# Tuning a minibinder against a DUF721 domain-containing protein

The target is a DUF721 domain-containing protein from a Saprospiraceae bacterium, and the binder is a 64-residue minibinder.

Target sequence: MRKSNDQTLKDVLKEFVEQKKFKTRLSAKKLEALWHELFGALAGQYTEKVVYYNEIMTVHLSSSSLRKELMLNKPLILTQLNSRLKDQQVRDIEFR

Starting binder: SEKEEEKKFLKMLAGIAINLIGENADKIENGKGLSKEEIKKAIKHIIIAAKALEKILKRLKELQ

The two are predicted to dock like this:
């Protein structure tokens, strides 16, 4: 039995939404791995999570002094991150 | 150059590691009411930062 046009459109839109959610989570995972690669044990000790949305990377940190130092060095960090990336770019990074 | 950019990044990391060592050392020396577990945690943070600093300095020496 063929589905109605409304049911078929709903299925296509649902699949598109789920595919977008999956790609977003993969991008965040890749950026988190790169973050730990660049910062080593310092990231492992103080990084709570990394999220990525709309080309903005947000790093949640458990140390306020580390957060302040990273904010002062944002252009250098962005350059290092983007030099390692091929299929995506981080337009800005936030430290929270 | 790429080599000079890597040096700048490593110098930033070294500064961070040094600051984290100092922060935790200050907690041990001047912290009031720290539990035995909080002191152990501060020592752990110093050890991790010191090991990271050693690796950073070795890499900087290689790029000299």
């Amino acid at each position: 039995m063929r589905k109605s046009n409304d049911q078929t459109l709903k299925d296509v839109l649902k699949e598109f939404v789920e595919q977008k959610k999956f790609k977003t989570r993969l991008s965040a995972k890749k950026l988190e791995a790169l973050w730990h690669e660049l910062f080593g044990a310092l990231a492992g000790q103080y990084t709570e999570k990394v999220v990525y949305y709309n080309e903005i990377m947000t790093v949640h940190l458990s140390s306020s002094s580390l957060r302040k130092e990273l904010m002062l060095n944002k252009p250098l960090i962005l350059t290092q991150l983007n030099s390692r990336l091929k299929d995506q770019q981080v337009r800005d990074i936030e430290f929270r | 150059s790429e080599k000079e950019e890597e040096k700048k990044f490593l110098k930033m990391l070294a500064g961070i590691a040094i600051n984290l060592i100092g922060e935790n050392a200050d907690k041990i020396e001047n912290g009031k009411g720290l539990s035995k577990e909080e002191i152990k945690k501060a020592i752990k943070h110093i050890i991790i930062a010191a090991k990271a600093l050693e690796k950073i300095l070795k890499r900087l020496k290689e790029l000299q």

The site is mostly helical. Target residues L38, F39, L42, L66, L76 and I77 offer a hydrophobic surface, with polar groups supplied by Q45, Y46, S65, E69, N73 and Q80. The binder's first helix lays F9, M12, L13, I16 and L20 across this site, while its second contributes H45, I48 and A52.

All structures and outcomes here are computed predictions about the interface, not measurements. Each round mutates the best design so far, called the incumbent, which is replaced only when a variant improves on it.

## Round 1: I16L and E23V

In the binder's first helix, I16 rests against target L66 and E69, and E23 hydrogen-bonds to target S65. With I16L and E23V, predicted affinity falls.

L16 keeps the old contacts and also reaches target F39 and L42, but V23 only grazes S65. Valine's side chain cannot hydrogen-bond, and that loss may outweigh the added packing.

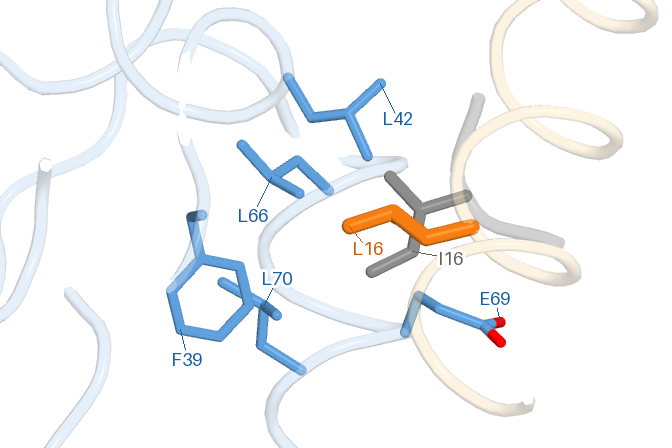
I16L, with the old side chain in gray, the new one in orange and target F39, L42, L66, E69 and L70 in blue. Here and below, any dashes link polar atoms that lie close in one sampled model; the text follows the consensus of the predictions, so the two can differ.

## Round 2: F9Y and I16Y

Binder F9 nestles among target L38, F39, L76 and Q80, while I16 meets target L66 and E69. Changing both to tyrosine gives a design predicted to bind far more weakly.

No reliable bound arrangement emerges, so contacts cannot explain the result. A buried hydroxyl at position 9 or excess bulk at 16 could be responsible.

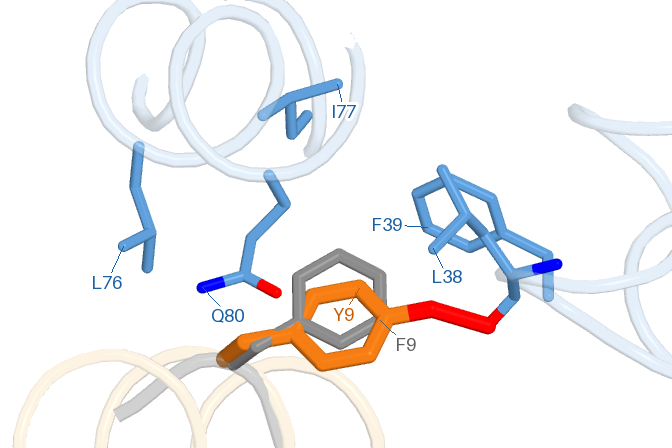
F9Y with target L38, F39, L76, I77 and Q80.

## Round 3: F9L and I16H

F9L removes the ring beside target F39, and I16H puts a polar ring where isoleucine meets target L66 and E69. Predicted affinity falls steeply.

The binder adopts a different pose. L9 now lies against target L42, L66 and E69, while H16 contacts target L38 and F39 and hydrogen-bonds to the L38 backbone. The original pair probably helps set the helix's placement.

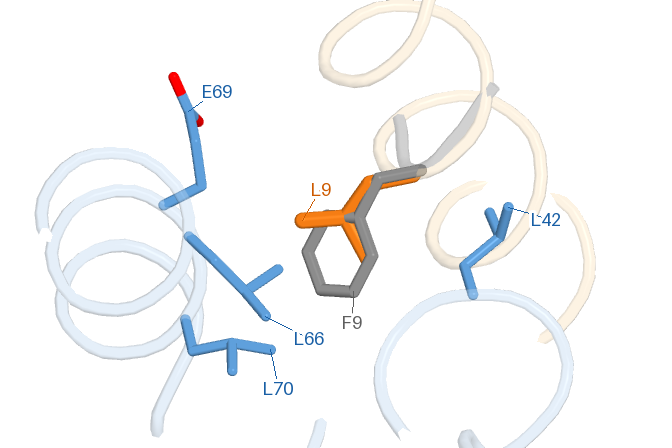
F9L near target L42, L66, E69 and L70, with the old binder laid onto the new pose.

## Round 4: N19V

N19, in the binder's first helix, hydrogen-bonds to target E69. The N19V variant is predicted to bind more tightly and becomes the incumbent.

V19 leans on target S65 and E69. Binder L13 gains contact with target L42, and I16 with target F39 and L42, although E23 loses its bond to S65. Better hydrophobic seating seems worth more here than the hydrogen bonds given up.

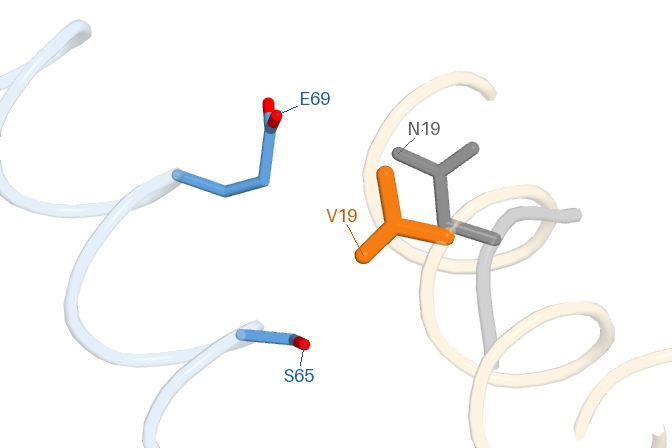
N19V beside target S65 and E69.

## Round 5: F9I

F9I puts a branched aliphatic side chain in place of the ring that touches target L38, F39, L76 and Q80. Predicted affinity falls.

I9 retains only Q80. Binder E5 gains a hydrogen bond to that same glutamine, while I48 leaves target Q45. This lone mutation isolates position 9 and suggests that hydrophobicity is not enough without phenylalanine's reach and shape.

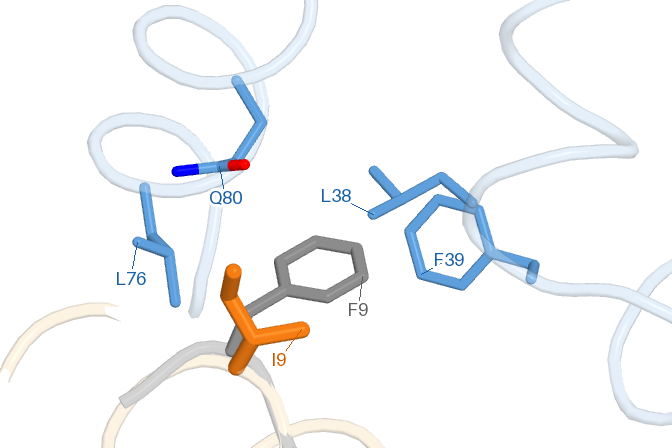
F9I among target L38, F39, L76 and Q80.

## Round 6: L20F and I48E

Binder L20 contacts target L42 and Y46, and I48, on the second helix, contacts target A41 and Q45. With L20F and I48E, the design is predicted to bind much more weakly.

The binder cannot be placed with confidence, leaving the cause uncertain. The ring may crowd the interface, or glutamate may bring charge into a spot suited to nonpolar packing.

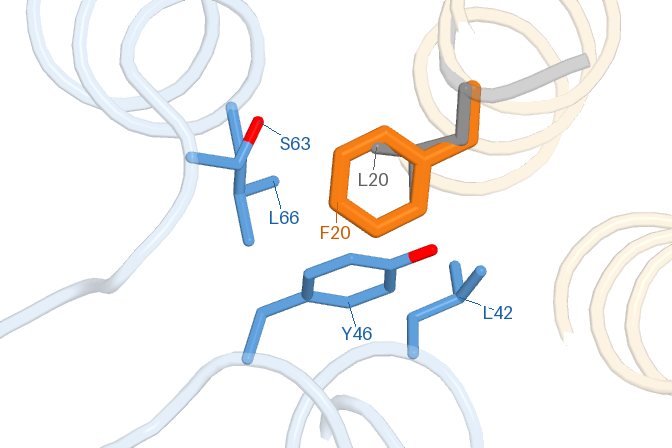
L20F with target L42, Y46, S63 and L66.

## Round 7: E5L and I56W

Binder E5, early in the first helix, only brushes target Q80, and I56, late in the second, hardly reaches target L42. E5L and I56W raise predicted affinity, and both are carried forward.

L5 settles against target T79 and Q80, and W56 against target F39 and L42. Elsewhere, F9 gains target I77, L20 gains target L66 and E23 regains its bond, while the round 4 gains at L13 and I16 disappear. Extending hydrophobic coverage probably helps, though neither mutation can be credited alone.

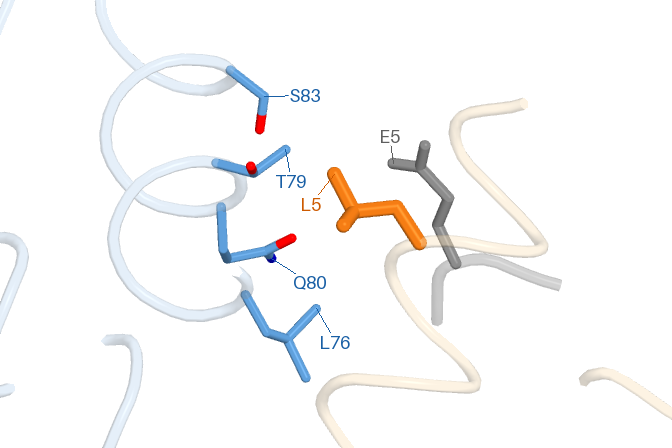
E5L near target L76, T79, Q80 and S83.

## Round 8: A17L and K44E

Binder A17 and K44 make only glancing contact with target L42 and Q45, respectively. The variant carrying A17L and K44E is predicted to bind more weakly.

L17 reaches L42, but binder L20 loses that contact and I48 loses target A41. E44 finds no lasting partner. The larger side chain at 17 may simply displace existing packing, though the charge reversal could also matter.

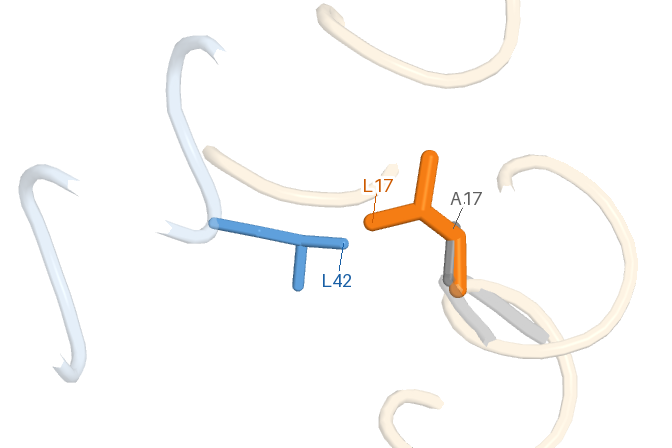
A17L beside target L42.

## Round 9: H45K and A49L

On the binder's second helix, H45 touches and hydrogen-bonds to target Q45 and Y46, while A49 skims target L42. Predicted affinity rises with H45K and A49L, making this the incumbent.

K45 lies along Y46, and L49 only grazes L42 and Y46. Binder I16 regains L42 and N24 forms a hydrogen bond to Y46, while L20, I48 and W56 lose target L42, A41 and F39, respectively. This mixed exchange does not clearly explain the gain.

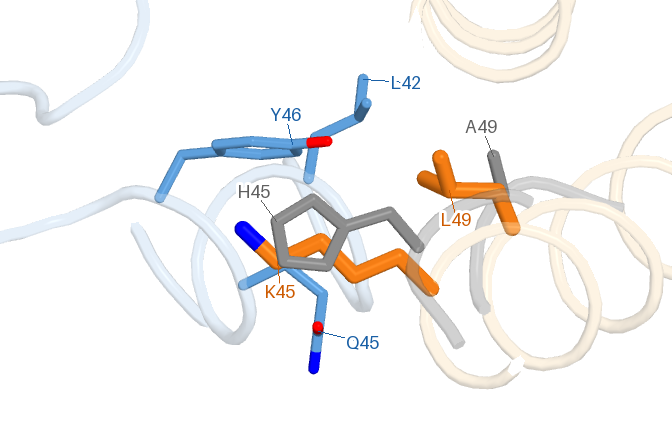
H45K and A49L with target L42, Q45 and Y46.

## Round 10: F9L and M12Y

Binder F9 now touches target L38, F39, I77 and Q80, and M12 fits among target F39, N73, L76 and I77. F9L with M12Y brings a large fall in predicted affinity.

L9 keeps L38 and Q80. Y12 adds target L70 and a hydrogen bond to the target E69 backbone, but neither new residue contacts F39. Uncovering that aromatic side chain plausibly costs more than the new bond returns.

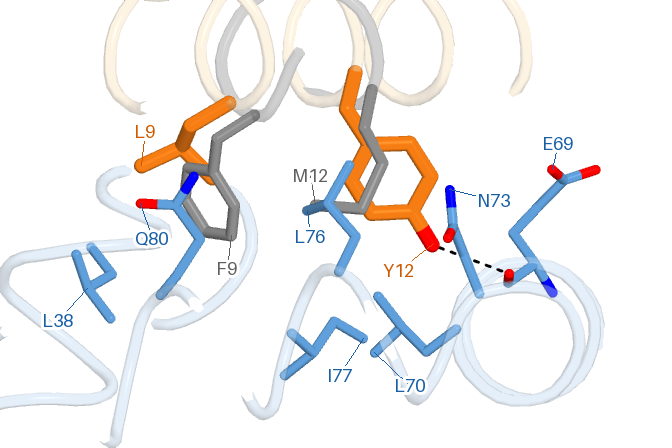
M12Y and F9L with target L38, E69, L70, N73, L76, I77 and Q80.

## Round 11: F9L and E23K

F9L shrinks the side chain touching target L38, F39, I77 and Q80, and E23K reverses the charge of the one bonded to target S65. The result is predicted to bind more weakly.

L9 holds only Q80, K23 scarcely meets S65, and binder L5 slips off target T79. Lost packing and the lost hydrogen bond may both contribute.

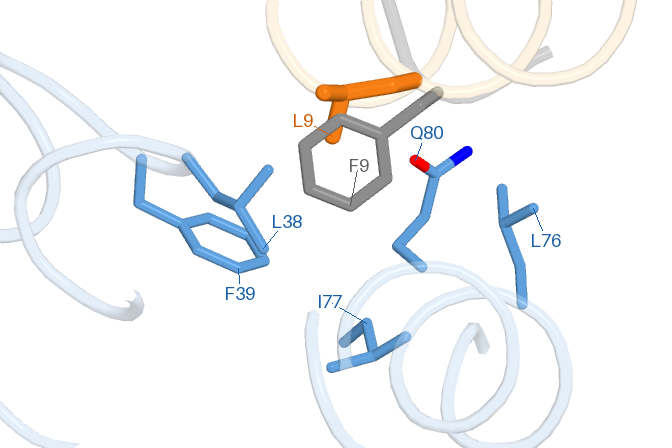
F9L among target L38, F39, L76, I77 and Q80.

## Round 12: K8R and L20W

In the first helix, binder K8 lies against target L76, and L20 against target Y46 and L66. After K8R and L20W, predicted affinity falls sharply.

R8 keeps L76. W20 extends to target S63 and S65, but the hydrogen bonds from binder E23 and N24 both vanish. Together with round 6, this suggests that an aromatic ring is too bulky at position 20.

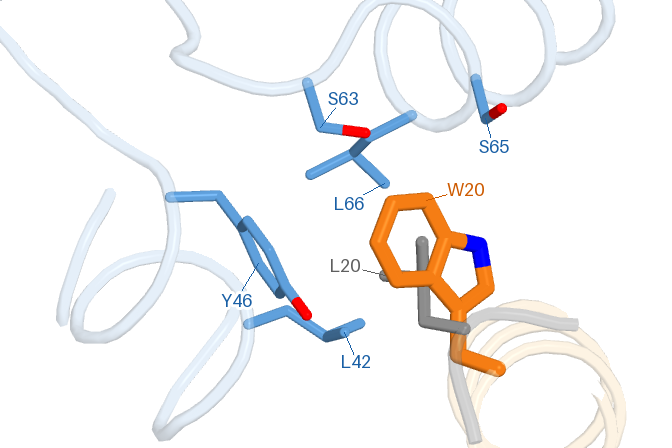
L20W near target L42, Y46, S63, S65 and L66.

## Round 13: V19M and L49T

In the incumbent, V19 only brushes target E69, and L49 skirts target L42 and Y46. V19M and L49T leave predicted affinity about the same, so the incumbent stays.

M19 contacts target S65 and E69, and T49 hydrogen-bonds to target Q45. Target L66 trades binder L20 for I16. The new interactions may be too exposed to water to add much, or the changes may cancel.

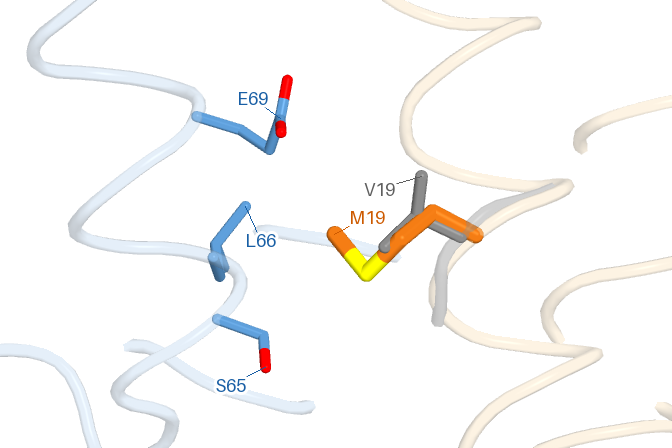
V19M beside target S65, L66 and E69.

## Round 14: K8R and E23D

Binder K8 touches target L76, and E23 hydrogen-bonds to target S65. With K8R and E23D, predicted affinity is essentially unchanged, and neither is kept.

R8 and D23 preserve both the charges and the contacts, which likely explains the tie. Arginine's apparent harmlessness also points to L20W as the trouble in round 12.

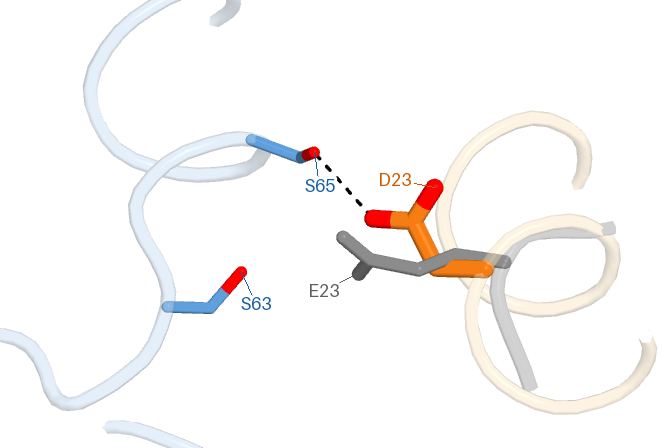
E23D with target S63 and S65.

## Round 15: I16H and V19D

Binder I16 sits against target L42 and E69, with V19 just within reach of E69. The I16H and V19D variant is predicted to bind far more weakly.

H16 keeps those contacts and adds target L66, but D19 has no stable partner and binder K45 leaves target Y46. Aspartate may be repelled by E69, and histidine may be too polar for the neighboring leucines.

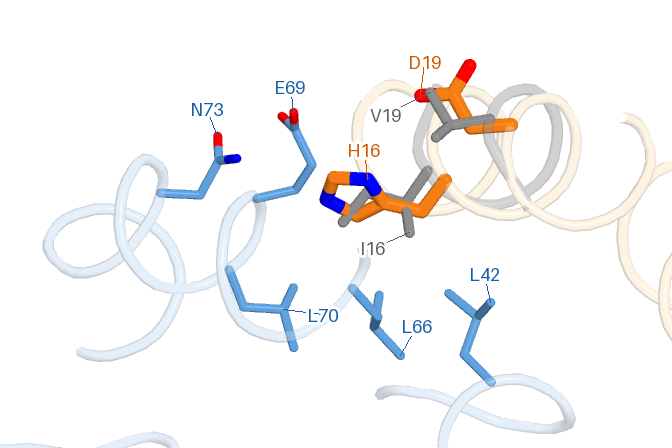
I16H and V19D near target L42, L66, E69, L70 and N73.

## Round 16: F9L and N24I

Binder F9 spans target L38, F39, I77 and Q80, while N24 hydrogen-bonds to target Y46. Pairing F9L with N24I makes predicted affinity fall a long way.

L9 again retains only Q80. I24 hardly meets Y46, and binder K45 loses it too. The first helix appears to loosen at two distant points at once.

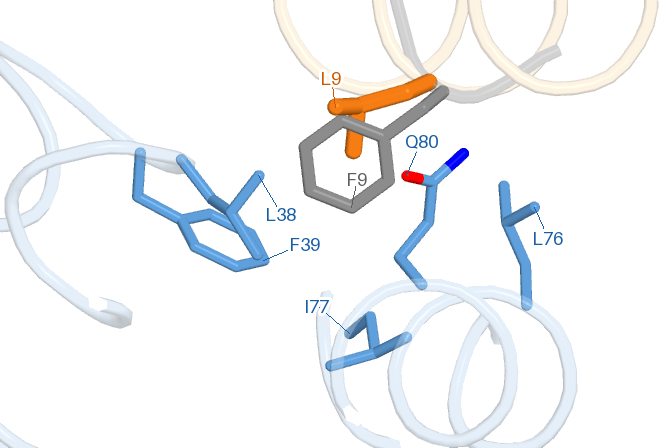
F9L with target L38, F39, L76, I77 and Q80.

## Round 17: L13F and W56L

Binder L13 contacts target F39, and W56 contacts target L42. With L13F adding a ring to the first helix and W56L removing one from the second, the design is predicted to bind more weakly.

F13 touches both F39 and L42, but L56 makes no lasting contact. Binder F9 also loses target I77, and K45 loses target Y46. Leucine may be too short at 56, or F13 may disturb its neighbors.

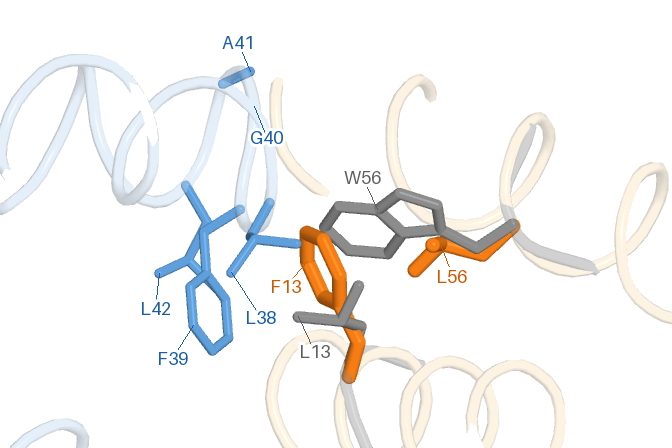
L13F and W56L beside target L38, F39, G40, A41 and L42.

## Round 18: L13F and N24V

L13F enlarges a binder residue resting on target F39, and N24V replaces the amide bonded to target Y46. Predicted affinity falls markedly.

F13 again adds target L42, while V24 only grazes Y46. Among other shifts, binder L5, F9 and M12 lose target T79, L38 and L76, respectively. As in round 16, removing N24 accompanies a large loss, suggesting its bond matters, though it is never mutated alone.

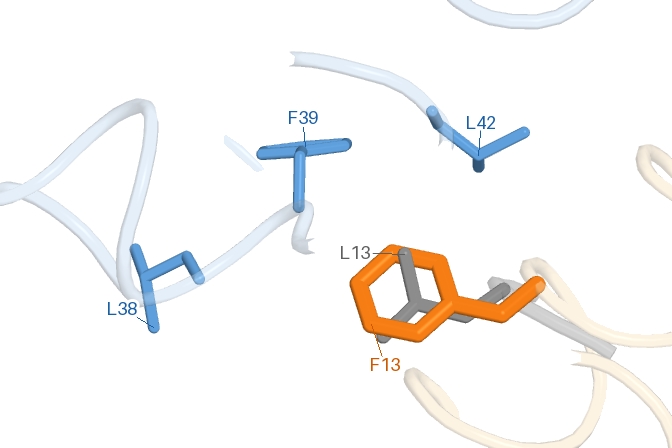
L13F near target L38, F39 and L42.

## What this target wants from a binder

The best design is the incumbent from round 9, carrying E5L, N19V, H45K, A49L and I56W. It is predicted to bind far more tightly than the start, and its interface is modelled with confidence.

Final binder: SEKELEKKFLKMLAGIAIVLIGENADKIENGKGLSKEEIKKAIKKIIILAKALEKWLKRLKELQ

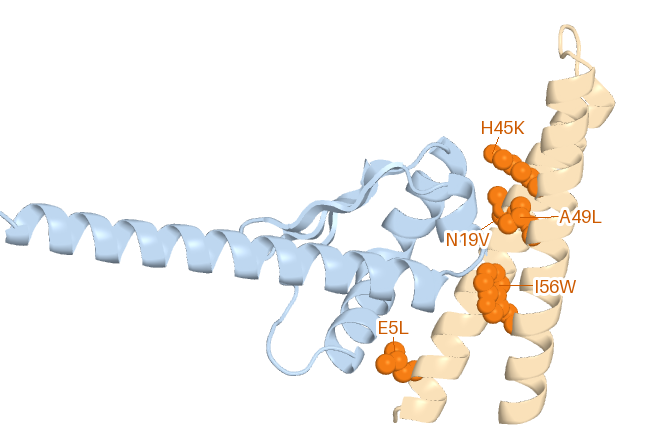
The final complex, with the target in pale blue, the binder in pale orange and side chains that differ from the start as orange spheres.

The predictions favor a hydrophobic stripe of binder F9, M12, L13, I16 and L20 over the target's F39 and surrounding aliphatic residues. Phenylalanine at 9 has the clearest support, since every variant replacing it fares worse, including a lone mutation. Paired mutations suggest keeping flexible methionine at 12 and medium aliphatic side chains at 13, 16 and 20.

Around that stripe, the predictions favor binder L5 together with W56, a nonpolar residue such as valine at 19, and K45 together with L49, alongside a hydrophobic I48. They also favor polar partners for the target's hydroxyls: glutamate or aspartate at binder 23 for S65, and asparagine at binder 24 for Y46.

The changes to avoid, judging mostly from pairs, are rings at binder 12, 13, 16 or 20, negative charge at 19 or 48, and nonpolar replacements at 23 or 24. A bigger side chain often gains contacts while predicted affinity falls, so judge each mutation by what its neighbors lose as well.